Side-chain swaps in a nanobody against a Capnocytophaga lipocalin-like protein

The site on this lipocalin-like domain-containing protein from Capnocytophaga posed a problem of mixed chemistry. Its strands and loops set hydrophobic side chains among hydroxyls and charged groups, so a binder had to cover greasy surface without burying polar atoms unpaired. All structures and binding effects here were predicted by computer, not measured in a laboratory.

Target sequence: MRKLVGLAAVLALMGACSKKNASLEGNWKIGTITVNGKTQPLDDCTQKTYLSFGKDSITYHSFVAFDNCKENISSLAYVATSDSIKVTNELKRIERSHYQIKGDTLTITDEAEIRGQKLVSKVKLIRMTSDK

Starting nanobody (VHH): EVQLVESGGGLVQPGGSLRLSCAASGFTLGDADNGWFRQAPGQEREFVALIRLSVDLEDYSDSARGRFTISRDNAKNTVYLQMNSLKPEDTGVYFCAAIDPLWYYLHNYMYYWGQGTQVTVSS

Folding the sequences together gives this model.
């Protein structure tokens, strides 16, 4: 192995691969949501919400103020590539999002268009400890 | 407890009109997105109309646009669907939904459904 290729290429590949290939599996607590750059308010109930990514499903542990902060649990099938997630929703529609993991932060980005208006959402989630 | 109760369905001739109502209890409708969905026998439940939280931004399916109007009366805690120019293909059970607006962005549409009201369009 060439020393230049071994040093620079290995460090760059290891660093880039580590960031791009970080596992989605695990538990992720909701942090912030922005829509077209505007931070959405989250009440105390919603702040408890977390997502559990398994191998082929996402389990949503939702806490919603208008449902008296009761935990609602649901699971949806998903497929991921290195930078995108496809979720099959309750109505059997496939929804696509871009994702990126930087350290303990998962960012999910989605685009929608309603009546000619583009909505760009970003959801930031923080990796939880393994015992949660 | 979150409850949604639909009313106003019935039998109507083609070209007729109906107004569906959905009364909410246990929560404030203005704190959620609201929608109408329908299901014919043997079919998947399909989107009809949506009204967004706080901005009254409306969206419609292609089959509903121009014929149906969603509206909300926050003082009565009620959402409506005015259906005009009804066609036999509009036949089905119509469900009101309250939707967590934050989960809309994660594509896990946390729907709180009513029990449905039957709409039948036939001559």
């Amino acid at each position: 192995m060439r020393k230049l290729v071994g040093l620079a290429a290995v460090l760059a590949l290891m660093g880039a691969c580590s960031k791009k290939n970080a596992s989605l599996e695990g538990n992720w607590k909701i942090g912030t949501i922005t829509v077209n750059g505007k931070t959405q308010p989250l009440d105390d109930c919603t702040q408890k919400t977390y997502l559990s990514f398994g191998k082929d499903s996402i389990t949503y542990h939702s806490f919603v103020a208008f449902d008296n902060c009761k935990e609602n649990i649901s699971s949806l099938a998903y497929v991921a590539t290195s930078d995108s997630i496809k979720v099959t929703n309750e109505l059997k529609r496939i929804e696509r999002s871009h994702y990126q993991i930087k350290g303990d932060t998962l960012t999910i980005t989605d685009e929608a268009e309603i009546r000619g208006q583009k909505l760009v959402s970003k959801v930031k989630l923080i990796r939880m400890t393994s015992d949660k | 407890e979150v409850q949604l109760v639909e009313s106003g369905g019935g039998l109507v001739q083609p070209g007729g009109s109906l107004r569906l109502s959905c009364a909410a209890s246990g929560f404030t409708l203005g704190d959620a997105d609201n929608g109408w969905f329908r299901q014919a026998p043997g079919q998947e439940r399909e989107f009809v109309a949506l009204i967004r939280l706080s901005v009254d931004l409306e969206d419609y399916s292609d089959s509903a646009r121009g014929r149906f109007t969603i509206s909300r009366d926050n003082a009565k805690n009620t959402v409506y669907l005015q259906m005009n120019s009804l066609k036999p293909e509009d036949t089905g059970v119509y469900f009101c939904a309250a939707i967590d607006p934050l989960w809309y962005y994660l594509h896990n549409y946390m729907y709180y459904w009513g029990q449905g009201t039957q709409v039948t369009v036939s001559s």

Residues are numbered sequentially along each chain, not by an antibody scheme. Every swap was in the binder, and each variant was built on and compared with the best design so far.

The first variant combined D59I in CDR2 with Y105L and Y111H in CDR3. D59 had rested on target I114 and Y105 on target I33, V35 and S121, while Y111 grazed target E90 and L91. Binding under these swaps was predicted to be severely impaired, and the starting design stayed. The variant could not be placed reliably on the target. Losing the broad Y105 ring may have mattered, but any of the three could have been responsible.

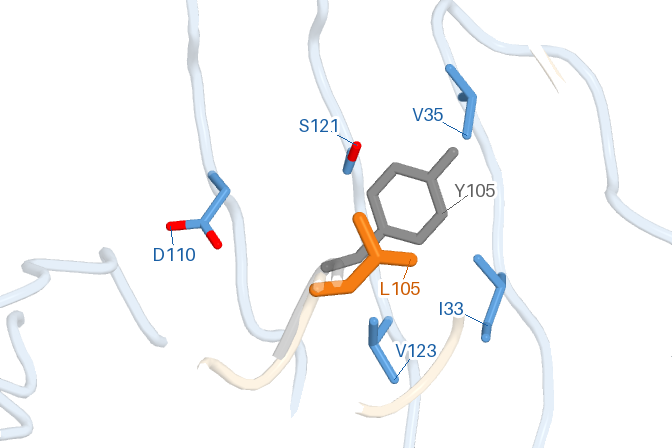
Y105L near target I33, V35 and S121, with the old side chain gray, the new one orange and target residues blue. These views use one predicted model apiece and draw its polar contacts as dashes; the text counts only contacts that most of the models share.

H107K replaced a CDR3 histidine that lay against target E95. The model expected binding to rise sharply, and this became the best design so far. The lysine kept that contact and formed a salt bridge with target D110, while binder A98 and W113 gained contacts with target F66 and L91, respectively. A flexible, positively charged side chain probably suited this acidic patch better than a shorter, mostly neutral histidine.

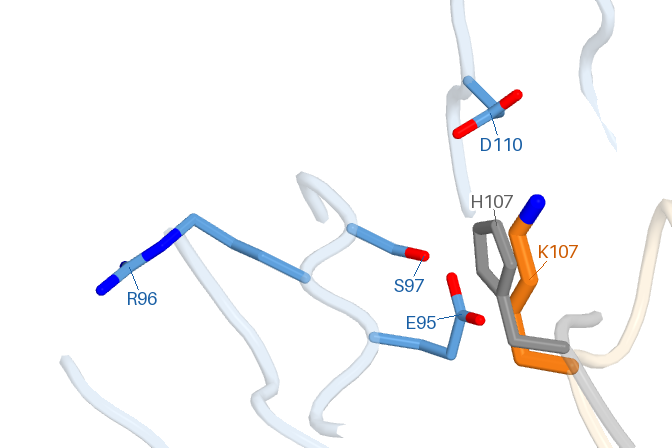
H107K beside target E95, S97 and D110.

S54N, W103D and M110S came together. Only M110 had made steady contacts, with target S62 and N72. The predicted effect on affinity was beneficial, and all three were carried forward. S110 just brushed target N72 and S74, N54 and D103 found no steady partner, and hydrogen bonds to target Y60 and S74 were lost elsewhere. The contacts did not explain the gain.

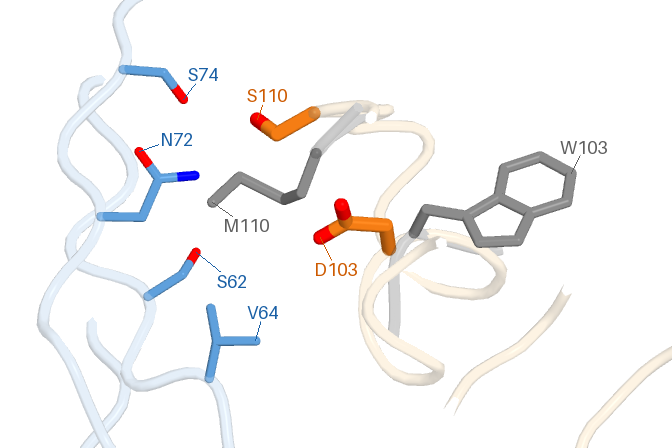
M110S and W103D with target S62, V64, N72 and S74.

D31G was paired with K107R. D31, in CDR1, had skimmed target F66, while K107 had engaged target E95 and D110. Predicted binding was greatly impaired, and the pair was dropped. G31 still skimmed target F66, and arginine kept the salt bridge. The bulkier charged group may have fitted poorly, or glycine may have loosened CDR1.

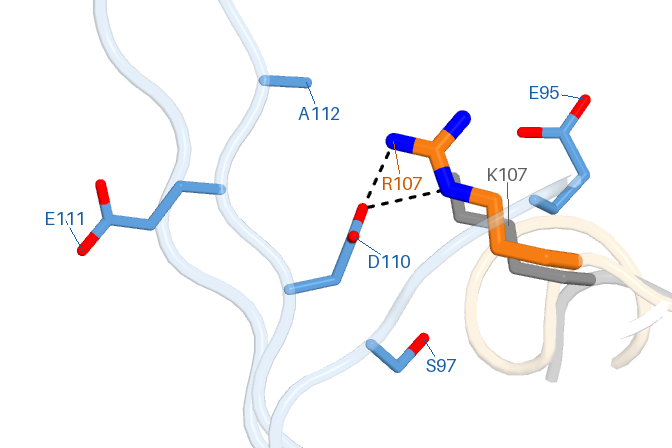
K107R with target E95, S97 and D110.

Y112M replaced a CDR3 tyrosine that lay against target F66 and D67 and hydrogen-bonded to the latter. The model expected binding to fall steeply, so tyrosine stayed. Methionine reached only target F66, and binder V2 and Y111 also lost contacts. This target loop seemed to favor a ring with a polar tip.

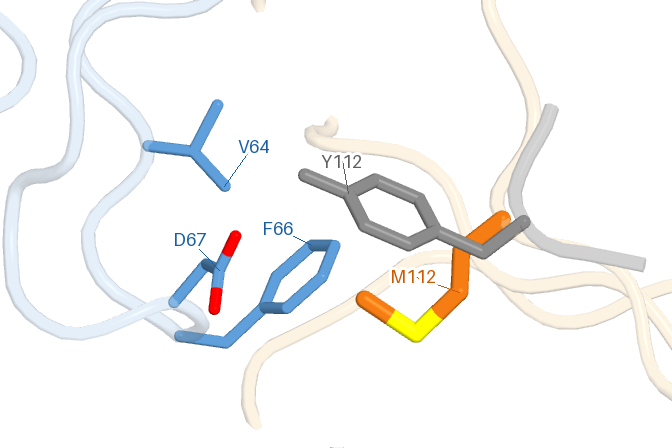
Y112M beside target V64, F66 and D67.

R52L changed a CDR2 arginine with no lasting target contact. Little effect on affinity was expected, and the best design so far stood. Leucine lightly touched target I114, and the hydrogen bonds to target Y60 and S74 returned elsewhere, apparently without net benefit.

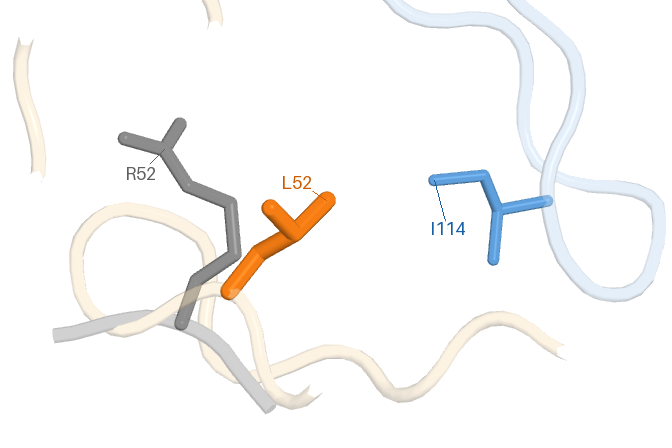
R52L near target I114.

E58K and Y112V altered a CDR2 glutamate that grazed target I114 and the tyrosine on target F66 and D67. Binding under the pair was predicted to be strongly impaired, and neither was kept. K58 had no stable contact, and V112 scarcely reached target F66 and lost D67. This echoed Y112M, though the charge reversal could have contributed.

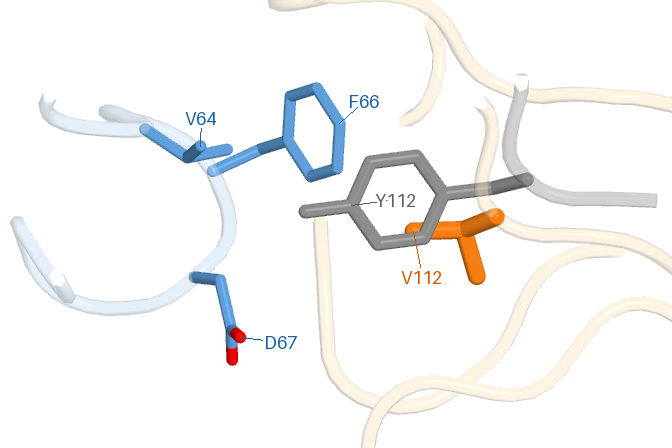
Y112V beside target V64, F66 and D67.

L102S removed a CDR3 leucine seated against target I30, T46 and T49. The model expected binding to hold, and the best design so far was unchanged. Serine made only glancing contacts with target I33, L42 and T46. New polar links, including binder D103 to target S62 and binder K107 to target E95, may have offset the lost packing.

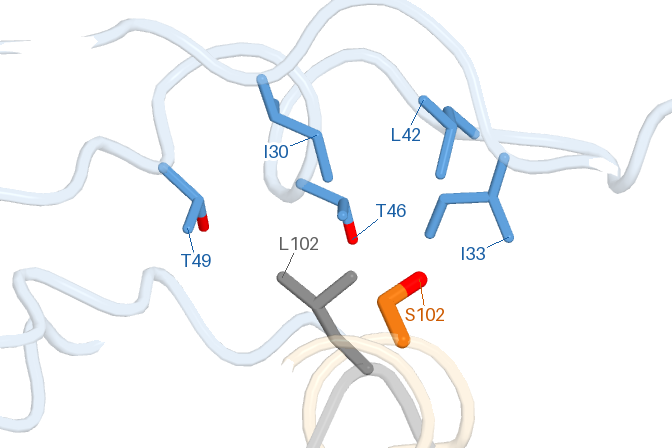
L102S among target I30, I33, L42, T46 and T49.

N108S shortened a CDR3 residue touching target Y60 and L76. No appreciable effect on affinity was predicted, and the swap was not adopted. Serine retained only target Y60, suggesting that the L76 contact added little.

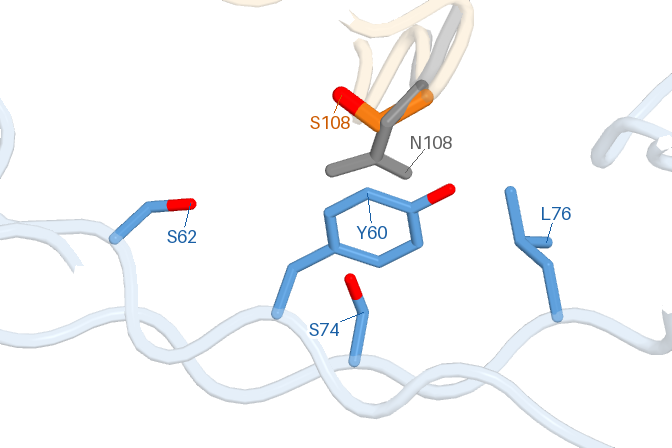
N108S with target Y60, S74 and L76.

D59Q replaced the aspartate resting on target I114. Binding was predicted to be preserved, and aspartate stayed. Glutamine made the same contact, so the negative charge appeared dispensable.

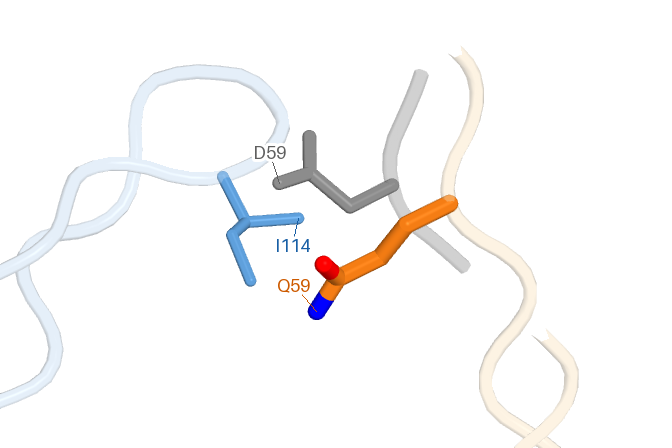
D59Q beside target I114.

Y109G stripped away a CDR3 ring that had only brushed target E90 and E95. The model expected binding to stay level, and the swap was set aside. Glycine sat loosely by target L76 and E90, while binder N108 gained hydrogen bonds to target S62 and S74. The ring probably carried little of the interface.

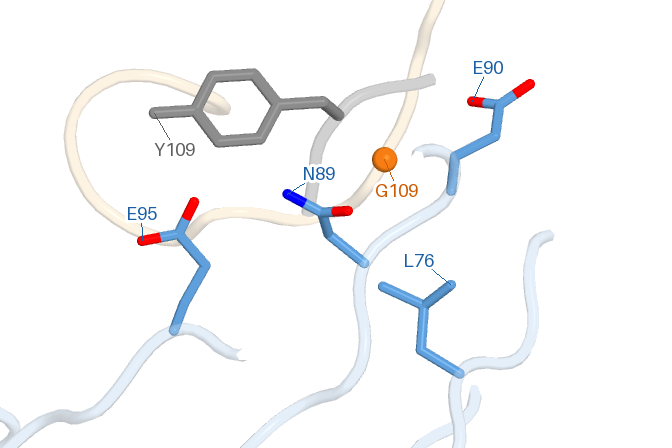
Y109G near target L76, N89, E90 and E95.

A32L and Y104I changed a CDR1 alanine set against target F66 and a CDR3 tyrosine grazing target A112. The computed effect on affinity was highly detrimental, and both were dropped. L32 still met target F66, I104 had no steady partner, and binder V2, A98 and D100 lost contacts around that same phenylalanine. Crowding by leucine was plausible, though it was not tested alone.

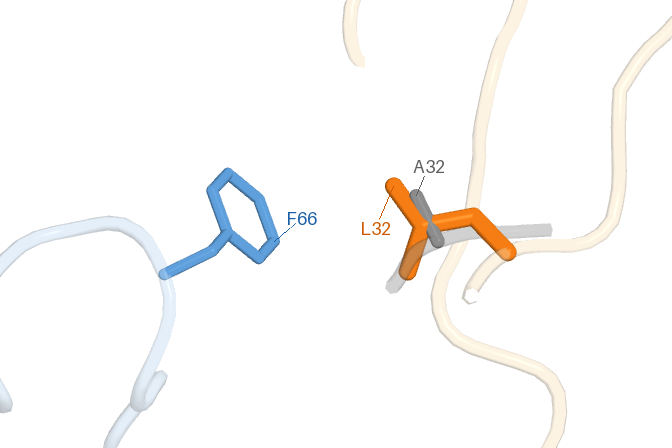
A32L beside target F66.

K107F replaced the lysine that touched target E95 and paired with target D110. Modelled binding was impaired, so lysine stayed. Phenylalanine lay among target I85, V87, E95, S97 and I108, but this packing apparently did not repay the lost salt bridge.

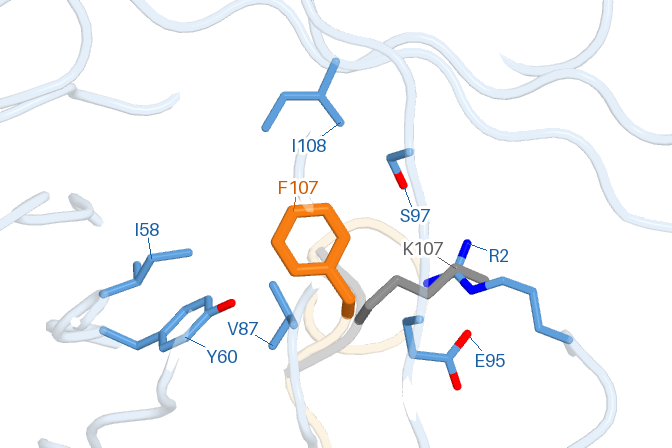
K107F among target V87, E95, S97 and I108.

E58A, at the edge of target I114, was combined with K107N, facing target E95 and D110. The model expected binding to fall, and neither was retained. A58 made no lasting contact, and N107 touched target E95 without reaching D110. The missing charge pair was a likely cause, though E58A could not be excluded.

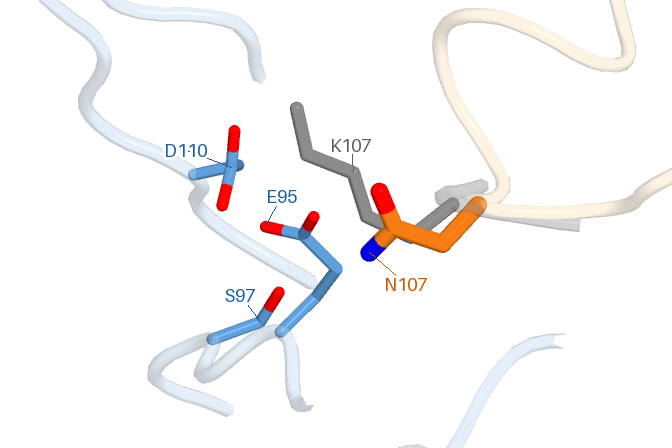
K107N with target E95, S97 and D110.

Y111L and Y112F changed neighboring tyrosines, the first on target E90 and L91, the second on target F66 and D67. The predicted effect on affinity was detrimental, and both tyrosines stayed. The binder shifted, leaving L111 only faintly touching target N72. F112 kept its packing but lacked the hydroxyl that had bonded to target D67. Either loss could have mattered.

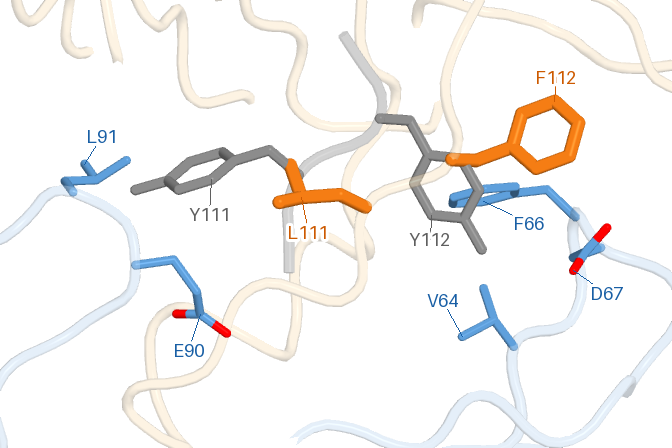
Y112F and Y111L with target F66, D67, E90 and L91.

D31E lengthened the aspartate at the fringe of target F66. Binding was computed to be preserved, and the swap was not taken up. Glutamate made the same faint contact, as seemed reasonable for a conservative change at the rim.

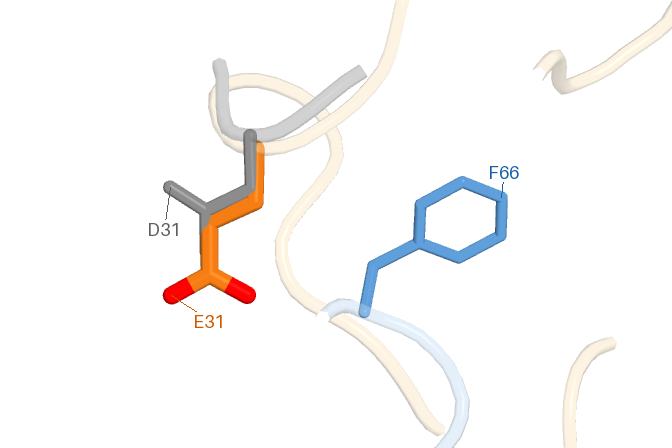
D31E near target F66.

R52L and L102S were then combined. R52 had lacked a steady partner, while L102 had sat against target I30, T46 and T49. The model expected binding to rise, and both were carried forward. L52 grazed target I114, and S102 skimmed target I30, I33, L42 and T46. Binder V55 and L57 gained contacts with target V35 and L119, respectively, and binder D103 hydrogen-bonded to target S62. Since neither swap had helped alone, they may have let CDR2 and CDR3 settle together.

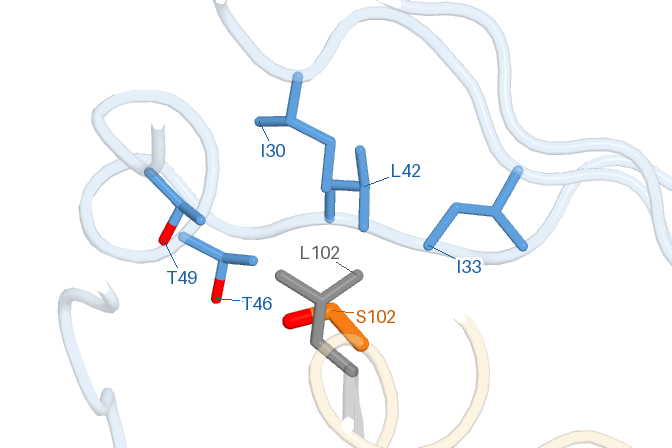
L102S with target I30, I33, L42, T46 and T49.

A32F and L106Q changed the alanine on target F66 and a CDR3 leucine that touched target L51 and made a backbone hydrogen bond to target Y60. Binding under these swaps was predicted to be severely impaired, and they were dropped. No reliable bound arrangement emerged. Excess bulk in CDR1 or a polar amide on hydrophobic surface could each have been the cause.

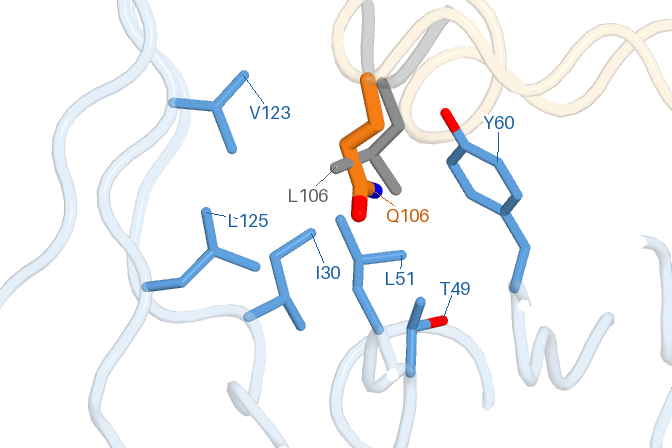
L106Q among target L51, Y60, V123 and L125.

The best design overall carried R52L, S54N, L102S, W103D, H107K and M110S. It was predicted to bind far better than the start, with a confidently modelled interface.

Final sequence: EVQLVESGGGLVQPGGSLRLSCAASGFTLGDADNGWFRQAPGQEREFVALILLNVDLEDYSDSARGRFTISRDNAKNTVYLQMNSLKPEDTGVYFCAAIDPSDYYLKNYSYYWGQGTQVTVSS

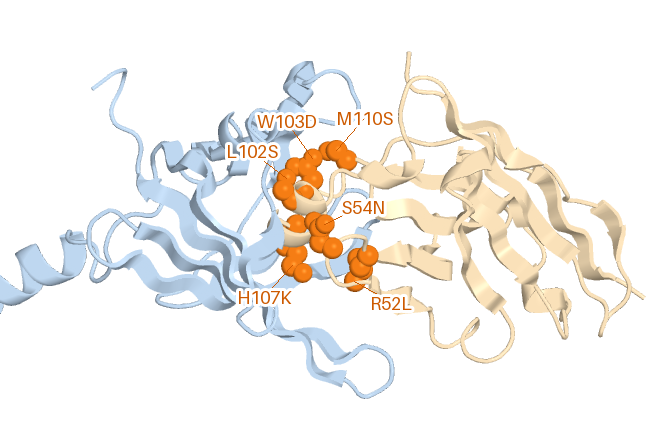
The final complex, with the target pale blue, the binder pale orange and side chains that differ from the start as orange spheres.

Taken together, the predictions favored an interface led by CDR3, with lysine at binder position 107 facing target E95 and D110, and tyrosine at 112 covering target F66 and hydrogen-bonding to D67. Less directly, they supported keeping binder Y105 and L106 on the hydrophobic strands, Y111 on target L91, and a small A32 beside target F66. Gains also came from binder N54, D103 and S110 as a group, and from L52 with S102 as a pair. Binder positions 31, 59, 108 and 109 tolerated the single swaps tried. The predictions argued against uncharged residues at 107 and nonaromatic ones at 112. Arginine at 107, bulk at 32 and a polar residue at 106 also looked risky, though each was seen only alongside another swap.